# Redesigning a Nanobody Interface on Ribosomal Protein uL22

## The two chains and the site

The target is the bacterial large ribosomal subunit protein uL22, possibly one domain of it, and the binder is a 112-residue nanobody.

Target sequence: MEFTAKQNNIRVSPQKLRLLVDLVRGKNVQKAIDEMHFSTKKLSKTVEKLLKSAVNNASQSRGVNLDNLYVKRAFVGKGPTMKRFMTRARGGASNILKRSSHITVILDEKQ

Starting binder sequence: EVQLVESGGGLVQAGGSLRLSCVASGIIYSSNNLAWYRQPPGNERDWVATIWGRFRFYADSVKGRFTVSRDNAKNTLYLQMNSLEPEDTATYYCWDDDRKIWGQGTLVTVSS

Predicted starting complex, target first:
Amino acid sequence: MEFTAKQNNIRVSPQKLRLLVDLVRGKNVQKAIDEMHFSTKKLSKTVEKLLKSAVNNASQSRGVNLDNLYVKRAFVGKGPTMKRFMTRARGGASNILKRSSHITVILDEKQ
Amino acid sequence: EVQLVESGGGLVQAGGSLRLSCVASGIIYSSNNLAWYRQPPGNERDWVATIWGRFRFYADSVKGRFTVSRDNAKNTLYLQMNSLEPEDTATYYCWDDDRKIWGQGTLVTVSS
Repeated sequence: MEFTAKQNNIRVSPQKLRLLVDLVRGKNVQKAIDEMHFSTKKLSKTVEKLLKSAVNNASQSRGVNLDNLYVKRAFVGKGPTMKRFMTRARGGASNILKRSSHITVILDEKQ
Repeated sequence: EVQLVESGGGLVQAGGSLRLSCVASGIIYSSNNLAWYRQPPGNERDWVATIWGRFRFYADSVKGRFTVSRDNAKNTLYLQMNSLEPEDTATYYCWDDDRKIWGQGTLVTVSS
């Protein structure tokens, strides 16, 4: 039985977020949460919270052994890109792109 | 054979507090996944809270009001219930997910 958690519109580029997501894929969920918890990176808190949310969804189901949950799938989708406008001192203008991401984690029980 | 026995239920006025206990016999102190469920009169048994290792999870309807805890030395699971509402009226059951056993239940009645 799979347990899913998603978060949309995270204000970080998909490439940056994928680096963290790749670290948790395939791992036991308690170990993945611990690694994110003790990491000094700001994005690790986001991933930790999402993993906890997926475990919370699983904890509502009777008969699921939470100790055997692992991160079966974890992936990052591209979210909306926002254009920010910035006036330069010499009368020119420049555009700053603000990217966003969607993250999904799917837990499953190992046998 | 492991048995779970709940206690601490009773009649309480809205806004009041109760602390439920679930005492286990045997070797339940090795269980890592324990939970509280409740069954309102005439309704299905609903999940309330889970304790899993260092983590605590709560149903949205009780979050901020209920606290689950355990004392491994006493083989006891607790549910502290604060700010009780009439909708919290139910028979409360403890559940050991590792052993797949229920307690017998303790009735909580919250009057307005």

Residues are numbered sequentially along each chain, not by an antibody scheme. Every structure and every binding effect described here is computed; none is measured.

The site on the target combines helical residues, from Val29 to His37 and from Lys52 to Gln60, with the loop Ser61 to Asn65 and the helical residues Leu66 and Asp67. It offers greasy patches (Val29, Ile33, Val55, Leu66), two acids (Asp34, Asp67) and exposed loop backbone.

In the starting pose, binder CDR2 covers the helices. Trp52 packs on target Gln30, Val55 and Leu66 and hydrogen-bonds to Asp67, Arg54 forms a salt bridge with Asp34, and Phe57 packs on Val55, Asn56 and Ser59. CDR1 residues Asn32 and Asn33 reach Asp67, Leu66 and the Val64 backbone. CDR3 and nearby framework residues cover Arg62 and Gly63.

Each variant is compared with the parent, the best design so far. A variant predicted to bind better becomes the next parent; otherwise the parent stays.

## 1. p.Thr50Gln + p.Trp52Thr

The complex formed by the target and the binder bearing p.Thr50Gln + p.Trp52Thr is likely much looser than with the parent. Both residues lie in CDR2. In the parent, Thr50 packs on target Ser59, while Trp52 spans Gln30, Val55 and Leu66 and hydrogen-bonds to Asp67. The variant's pose is too uncertain to read new contacts from. Losing the large aromatic surface of Trp52 may explain much of the drop, but the two changes are not separated.

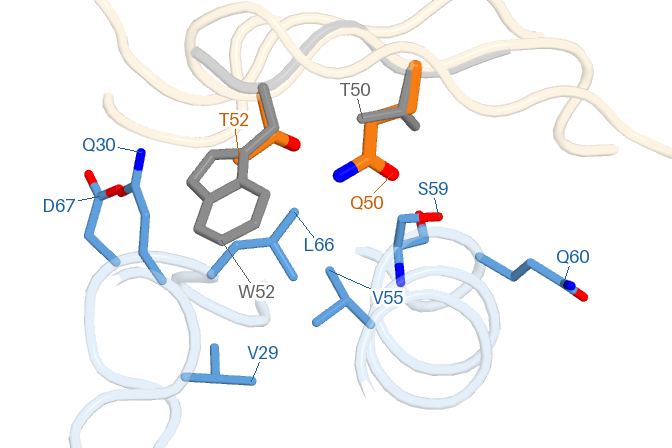
p.Thr50Gln + p.Trp52Thr laid onto the parent's pose, with the old side chains in gray, the new ones in orange and target residues, including Gln30, Val55, Ser59, Leu66 and Asp67, in blue. Here and below, any dashes link polar atoms that lie close in one sampled model; some don't hold up in repeat predictions, and the text doesn't count them.

## 2. p.Phe57Ile + p.Trp95Ile

When p.Phe57Ile + p.Trp95Ile is modeled, the complex with the target is strongly destabilized. Phe57, in CDR2, packs on target Val55, Asn56 and Ser59 in the parent; Trp95, in CDR3, packs on Arg62. Again the model settles on no reliable pose. Isoleucine is greasy but smaller than either aromatic ring and not flat, so lost packing surface is a plausible cause, at one position or both.

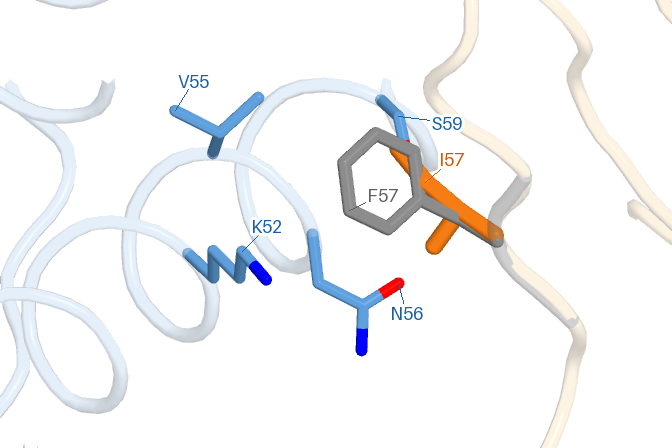
p.Phe57Ile laid onto the parent's pose, near target Lys52, Val55, Asn56 and Ser59.

## 3. p.Arg54Glu + p.Phe55Ile

Once p.Arg54Glu + p.Phe55Ile is made, the binder is predicted to grip the target about as tightly as the parent does. Both changes are in CDR2. Arg54 gives up its salt bridge with target Asp34, and Glu54 finds no steady partner. Phe55 packs on Ile33 and Lys52; Ile55 keeps only Lys52, while Trp52 now packs on Ile33. That replacement contact may offset part of the loss, though the contacts do not fully explain so even a result. The parent is unchanged.

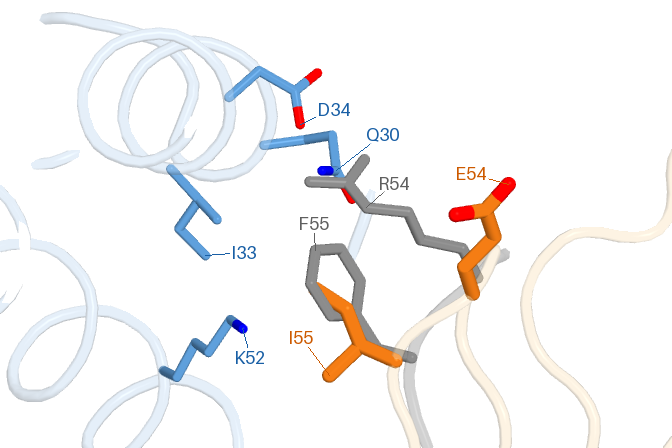
p.Arg54Glu + p.Phe55Ile beside target Gln30, Ile33, Asp34 and Lys52.

## 4. p.Asn32Arg + p.Gly53Arg

What happens to predicted binding with p.Asn32Arg + p.Gly53Arg is that it goes up by a large margin. In CDR1, Asn32 packs on and hydrogen-bonds to target Asp67; Arg32 forms a salt bridge with it instead. In CDR2, Gly53 has no steady target contact, whereas Arg53 packs on and hydrogen-bonds to Gln30 and forms a salt bridge with Asp67. Positive charge probably suits this acidic spot, but the pair alone does not show which arginine matters more. This variant becomes the parent.

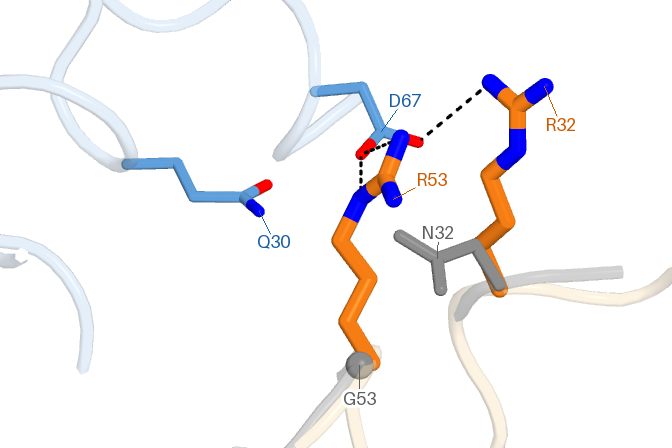
p.Asn32Arg + p.Gly53Arg facing target Gln30 and Asp67.

## 5. p.Arg53Tyr

The complex formed by the target and the binder bearing p.Arg53Tyr is likely much looser than with the parent. Tyr53 still packs on target Gln30 but loses the hydrogen bond to it and the salt bridge with Asp67. Trp52 also stops packing on Asp67, while Lys100 gains a hydrogen bond to the Gly63 backbone. Tyrosine is neutral and cannot replace the arginine's charge, which probably accounts for some of the loss. As a single change, it shows that Arg53 contributes to the parent's predicted binding.

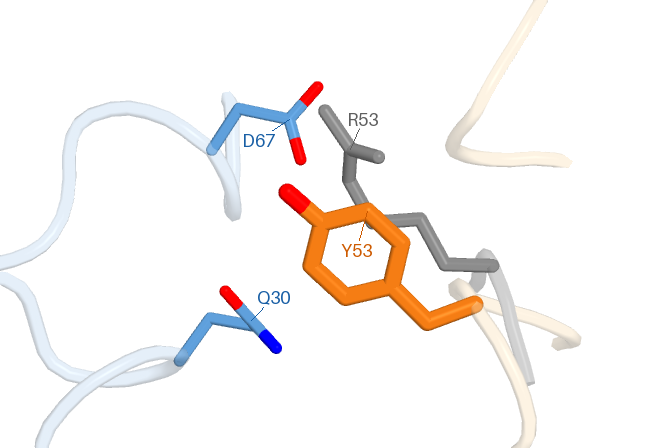
p.Arg53Tyr beside target Gln30 and Asp67.

## 6. p.Phe57Ile + p.Tyr58Phe

When p.Phe57Ile + p.Tyr58Phe is modeled, the complex with the target is strongly destabilized. Both residues are in CDR2. Phe57 packs on target Val55, Asn56 and Ser59 in the parent, and Tyr58 makes only slight contact with Asn56. No trustworthy pose emerges for the variant. The smaller, non-aromatic Ile57 is a reasonable suspect, since Tyr58 has little contact to lose, but the pair does not prove it.

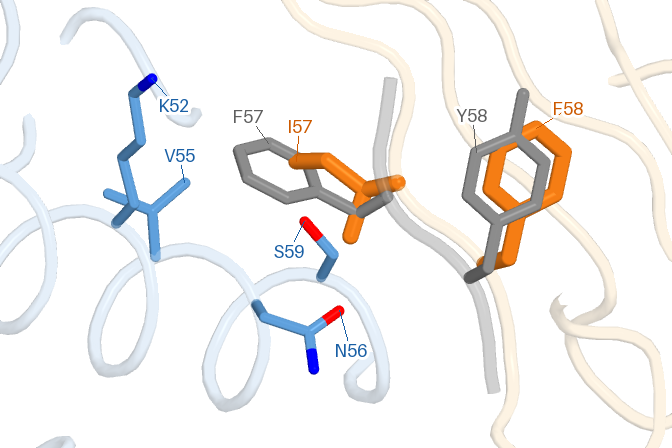
p.Phe57Ile + p.Tyr58Phe near target Lys52, Val55, Asn56 and Ser59.

## 7. p.Asp97Asn

Once p.Asp97Asn is made, the binder is predicted to grip the target more tightly than the parent does. Asp97, in CDR3, hydrogen-bonds to the backbone of target Gly63. Asn97 keeps that bond, adds one to the Val64 backbone and packs on Gly63, where Lys100 now packs too. The neutral amide is nearly the same size as the acid, so the gain probably reflects its better hydrogen-bonding match to this loop. This variant becomes the parent.

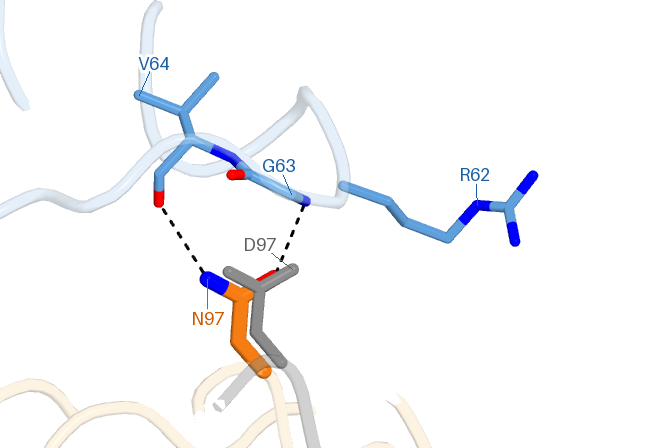
p.Asp97Asn at the target loop residues Arg62, Gly63 and Val64.

## 8. p.Arg53His + p.Phe57Ser

What happens to predicted binding with p.Arg53His + p.Phe57Ser is that it goes down sharply. His53 packs on target Gln30 and hydrogen-bonds to Asp67, but the parent's salt bridge there is gone. Phe57 packs on Lys52, Val55, Asn56 and Ser59; Ser57 offers only hydrogen bonds to Asn56 and Ser59. New contacts from Thr50 and Phe55 do not make up the difference. The small, polar serine probably leaves the greasy patch poorly covered, although the two changes cannot be weighed separately.

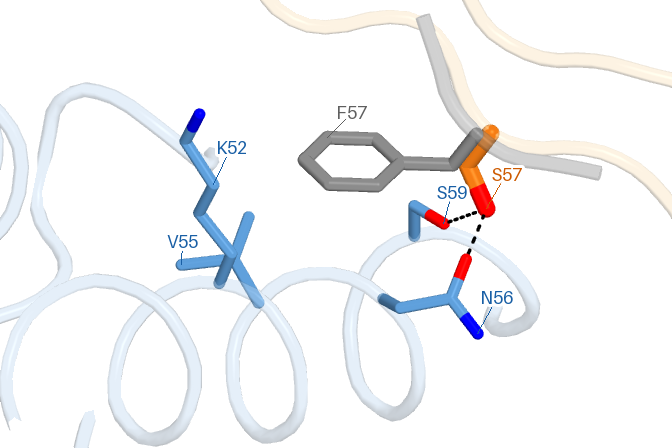
p.Phe57Ser near target Lys52, Val55, Asn56 and Ser59.

## 9. p.Thr50Gln + p.Lys100Thr

The complex formed by the target and the binder bearing p.Thr50Gln + p.Lys100Thr is likely much looser than with the parent. In CDR2, Gln50 still packs on target Ser59, as Thr50 does. In CDR3, Lys100 packs on Gly63, but the shorter Thr100 makes no steady target contact. Arg32 also stops packing on Asp67. These modest losses do not fully explain so large a drop, and neither change is isolated.

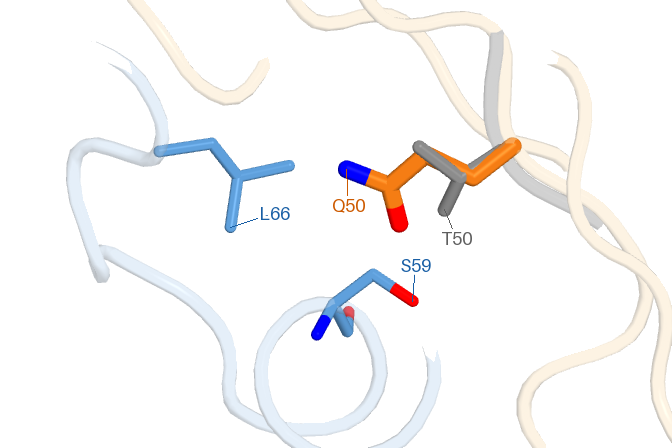
p.Thr50Gln beside target Ser59 and Leu66.

## 10. p.Arg54Leu + p.Lys100Ser

When p.Arg54Leu + p.Lys100Ser is modeled, the complex with the target is destabilized. Leu54, in CDR2, cannot form the salt bridge that Arg54 makes with target Asp34, and it finds no steady contact of its own. Ser100, in CDR3, loses the packing of Lys100 on Gly63, and Asn97 stops packing there as well. Two positive charges disappear beside a partly acidic site, a possible cause, but the share of each is unknown.

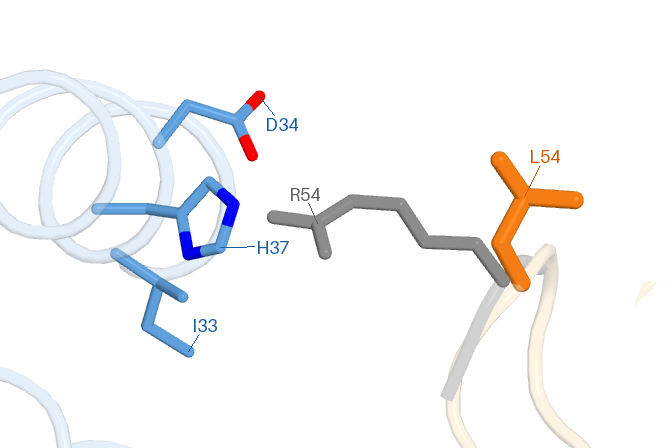
p.Arg54Leu near target Ile33, Asp34 and His37.

## 11. p.Arg54Thr

Once p.Arg54Thr is made, the binder is predicted to grip the target more loosely than the parent does. Thr54 has no steady target contact, so the salt bridge with Asp34 is lost. Arg32 and Trp52 no longer pack on Asp67, and binder Asp98 now sits near that residue with the same negative charge. The missing salt bridge may contribute, but it cannot be the whole story: p.Arg54Glu + p.Phe55Ile also lacks it, yet matches its own, earlier parent.

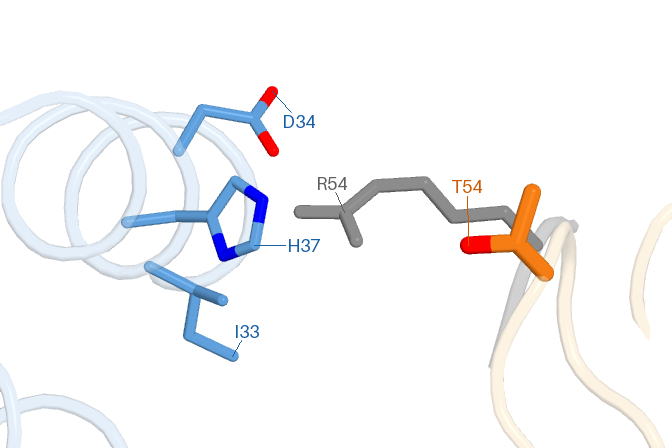
p.Arg54Thr near target Ile33, Asp34 and His37.

## 12. p.Arg53Tyr + p.Phe57Leu

What happens to predicted binding with p.Arg53Tyr + p.Phe57Leu is that it goes down sharply. Tyr53 keeps its packing on target Gln30 but not the hydrogen bond or the Asp67 salt bridge. Leu57 only grazes Val55, Asn56, Ser59 and Leu66. Arg32 loses its own contacts with Asp67, and Tyr37 leaves Arg62. Losing charge pairing and aromatic packing together plausibly explains the result; p.Arg53Tyr alone is already costly in an earlier parent.

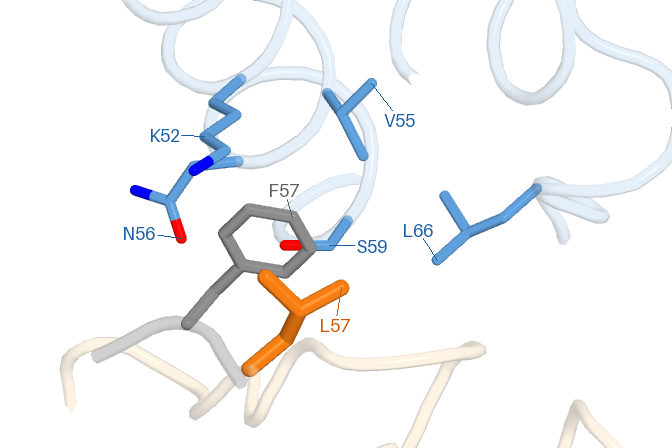
p.Phe57Leu near target Lys52, Val55, Asn56, Ser59 and Leu66.

## 13. p.Phe57Leu

The complex formed by the target and the binder bearing p.Phe57Leu is likely looser than with the parent. With this change isolated, Leu57 again touches target Val55, Asn56, Ser59 and Leu66 only lightly, where Phe57 packs firmly on Lys52, Val55, Asn56 and Ser59. Thr50 stops packing on Ser59, and Arg53 loses its hydrogen bond to Gln30. New contacts from Trp47 and the Tyr58 backbone to Asn56 do not compensate. Leucine is greasy but lacks the ring, so aromatic surface probably matters here.

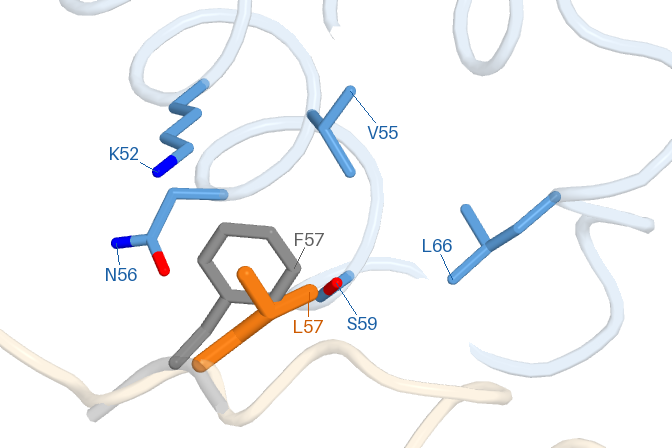
p.Phe57Leu, as a single change, near target Lys52, Val55, Asn56, Ser59 and Leu66.

## 14. p.Arg32Ser + p.Asn33Gln

When p.Arg32Ser + p.Asn33Gln is modeled, the complex with the target is stabilized. Both changes are in CDR1. Ser32 has no steady target contact, so Arg32's salt bridge with Asp67 disappears, while Arg53 still pairs with that acid. Asn33 packs on Leu66; Gln33 keeps this packing and adds hydrogen bonds to the backbones of Val64 and Leu66. The longer amide side chain probably helps it reach them, though the pair is not separated. This variant becomes the parent.

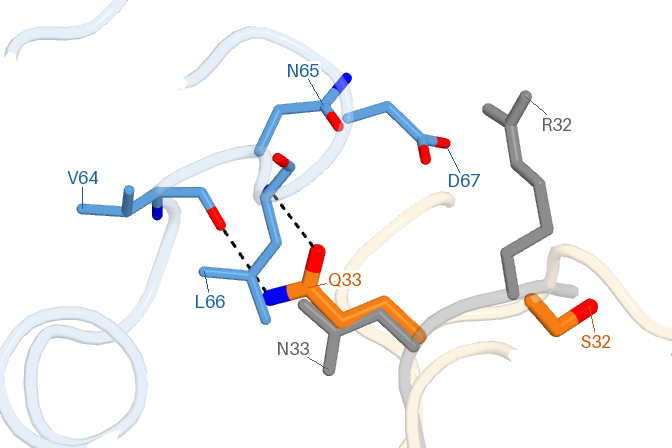
p.Arg32Ser + p.Asn33Gln near target Val64, Asn65, Leu66 and Asp67.

## 15. p.Phe57Ser + p.Asn97Asp

Once p.Phe57Ser + p.Asn97Asp is made, the binder is predicted to grip the target far more loosely than the parent does. Ser57 hydrogen-bonds to target Asn56 and Ser59 but packs only on Asn56. Asp97 keeps its hydrogen bond to the Gly63 backbone, losing the one to Val64 and the packing on Gly63. Arg53, Tyr58 and Lys100 each lose a hydrogen bond as well. Reduced greasy surface and a poorer match to the loop may both contribute.

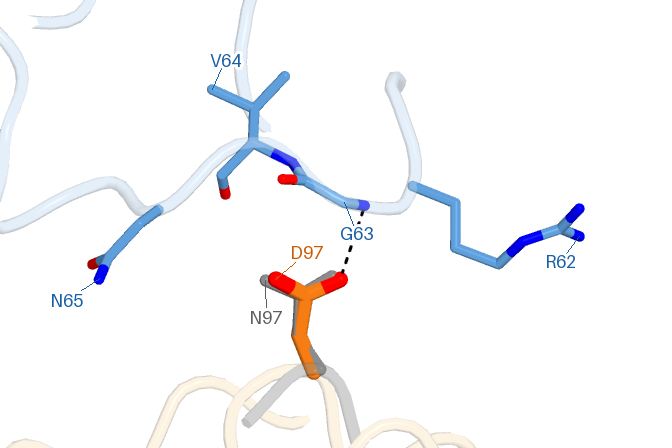
p.Asn97Asp near target Arg62, Gly63, Val64 and Asn65.

## 16. p.Phe57Tyr

What happens to predicted binding with p.Phe57Tyr is that it goes down sharply. Yet Tyr57 packs on target Val55, Asn56 and Ser59, as Phe57 does, and on Lys52 too. Phe55 gains packing on Gln30, while Trp52 loses packing on Val55. The contacts do not explain so large a penalty. The ring is retained, so the added polar hydroxyl may be poorly tolerated here.

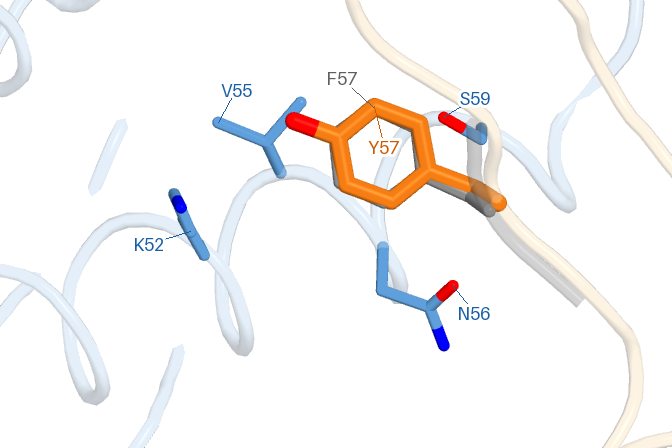
p.Phe57Tyr near target Lys52, Val55, Asn56 and Ser59.

## 17. p.Phe57Ala

The complex formed by the target and the binder bearing p.Phe57Ala is likely looser than with the parent. Ala57 packs only on target Asn56, giving up Val55 and Ser59. Phe55 shifts its packing from Ile33 to Val55 and Asn56, which appears to fill only part of the gap. Alanine is simply too small to cover what phenylalanine covers, a likely reason for the loss.

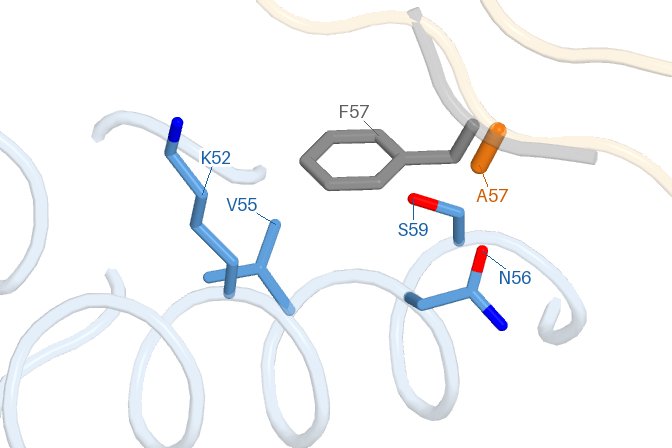
p.Phe57Ala near target Lys52, Val55, Asn56 and Ser59.

## The final design

The best design overall is the parent established by p.Arg32Ser + p.Asn33Gln. Relative to the start it carries p.Asn32Ser, p.Asn33Gln, p.Gly53Arg and p.Asp97Asn, and its predicted binding is much stronger.

Final binder sequence: EVQLVESGGGLVQAGGSLRLSCVASGIIYSSSQLAWYRQPPGNERDWVATIWRRFRFYADSVKGRFTVSRDNAKNTLYLQMNSLEPEDTATYYCWDNDRKIWGQGTLVTVSS

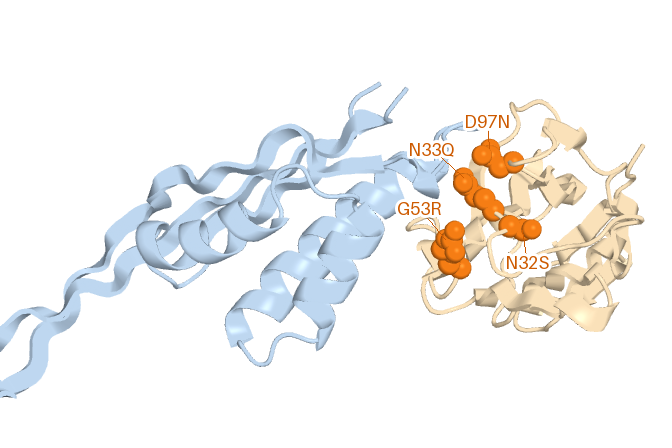
The whole final complex, with the target in pale blue, the binder in pale orange and the side chains that differ from the start as orange spheres.

## What this target wants from a binder

The predictions favor a phenylalanine at binder position 57, against target Val55, Asn56 and Ser59. Leucine, alanine and tyrosine each weaken predicted binding as single changes, and isoleucine and serine appear only in weakened pairs. Both size and a nonpolar ring seem to count.

Position 53 favors arginine, which serves Gln30 and Asp67 together; tyrosine alone is much worse. A second arginine at position 32 looks dispensable once Gln33 is present. Position 33 appears to favor an amide long enough to reach the Val64 and Leu66 backbones, and position 97 favors asparagine over aspartate at the Gly63 to Val64 loop.

Arginine at position 54, opposite Asp34, is the safer choice, since threonine weakens predicted binding, but the neutral result with glutamate and Ile55 leaves its importance uncertain. Trp52, Trp95, Thr50 and Lys100 are best kept, though they change only in pairs and their individual roles remain unproven.

The patterns to avoid are a small or polar side chain at position 57, loss of positive charge at position 53, and an acid at position 97. A preserved contact is no guarantee either, as Tyr57 shows.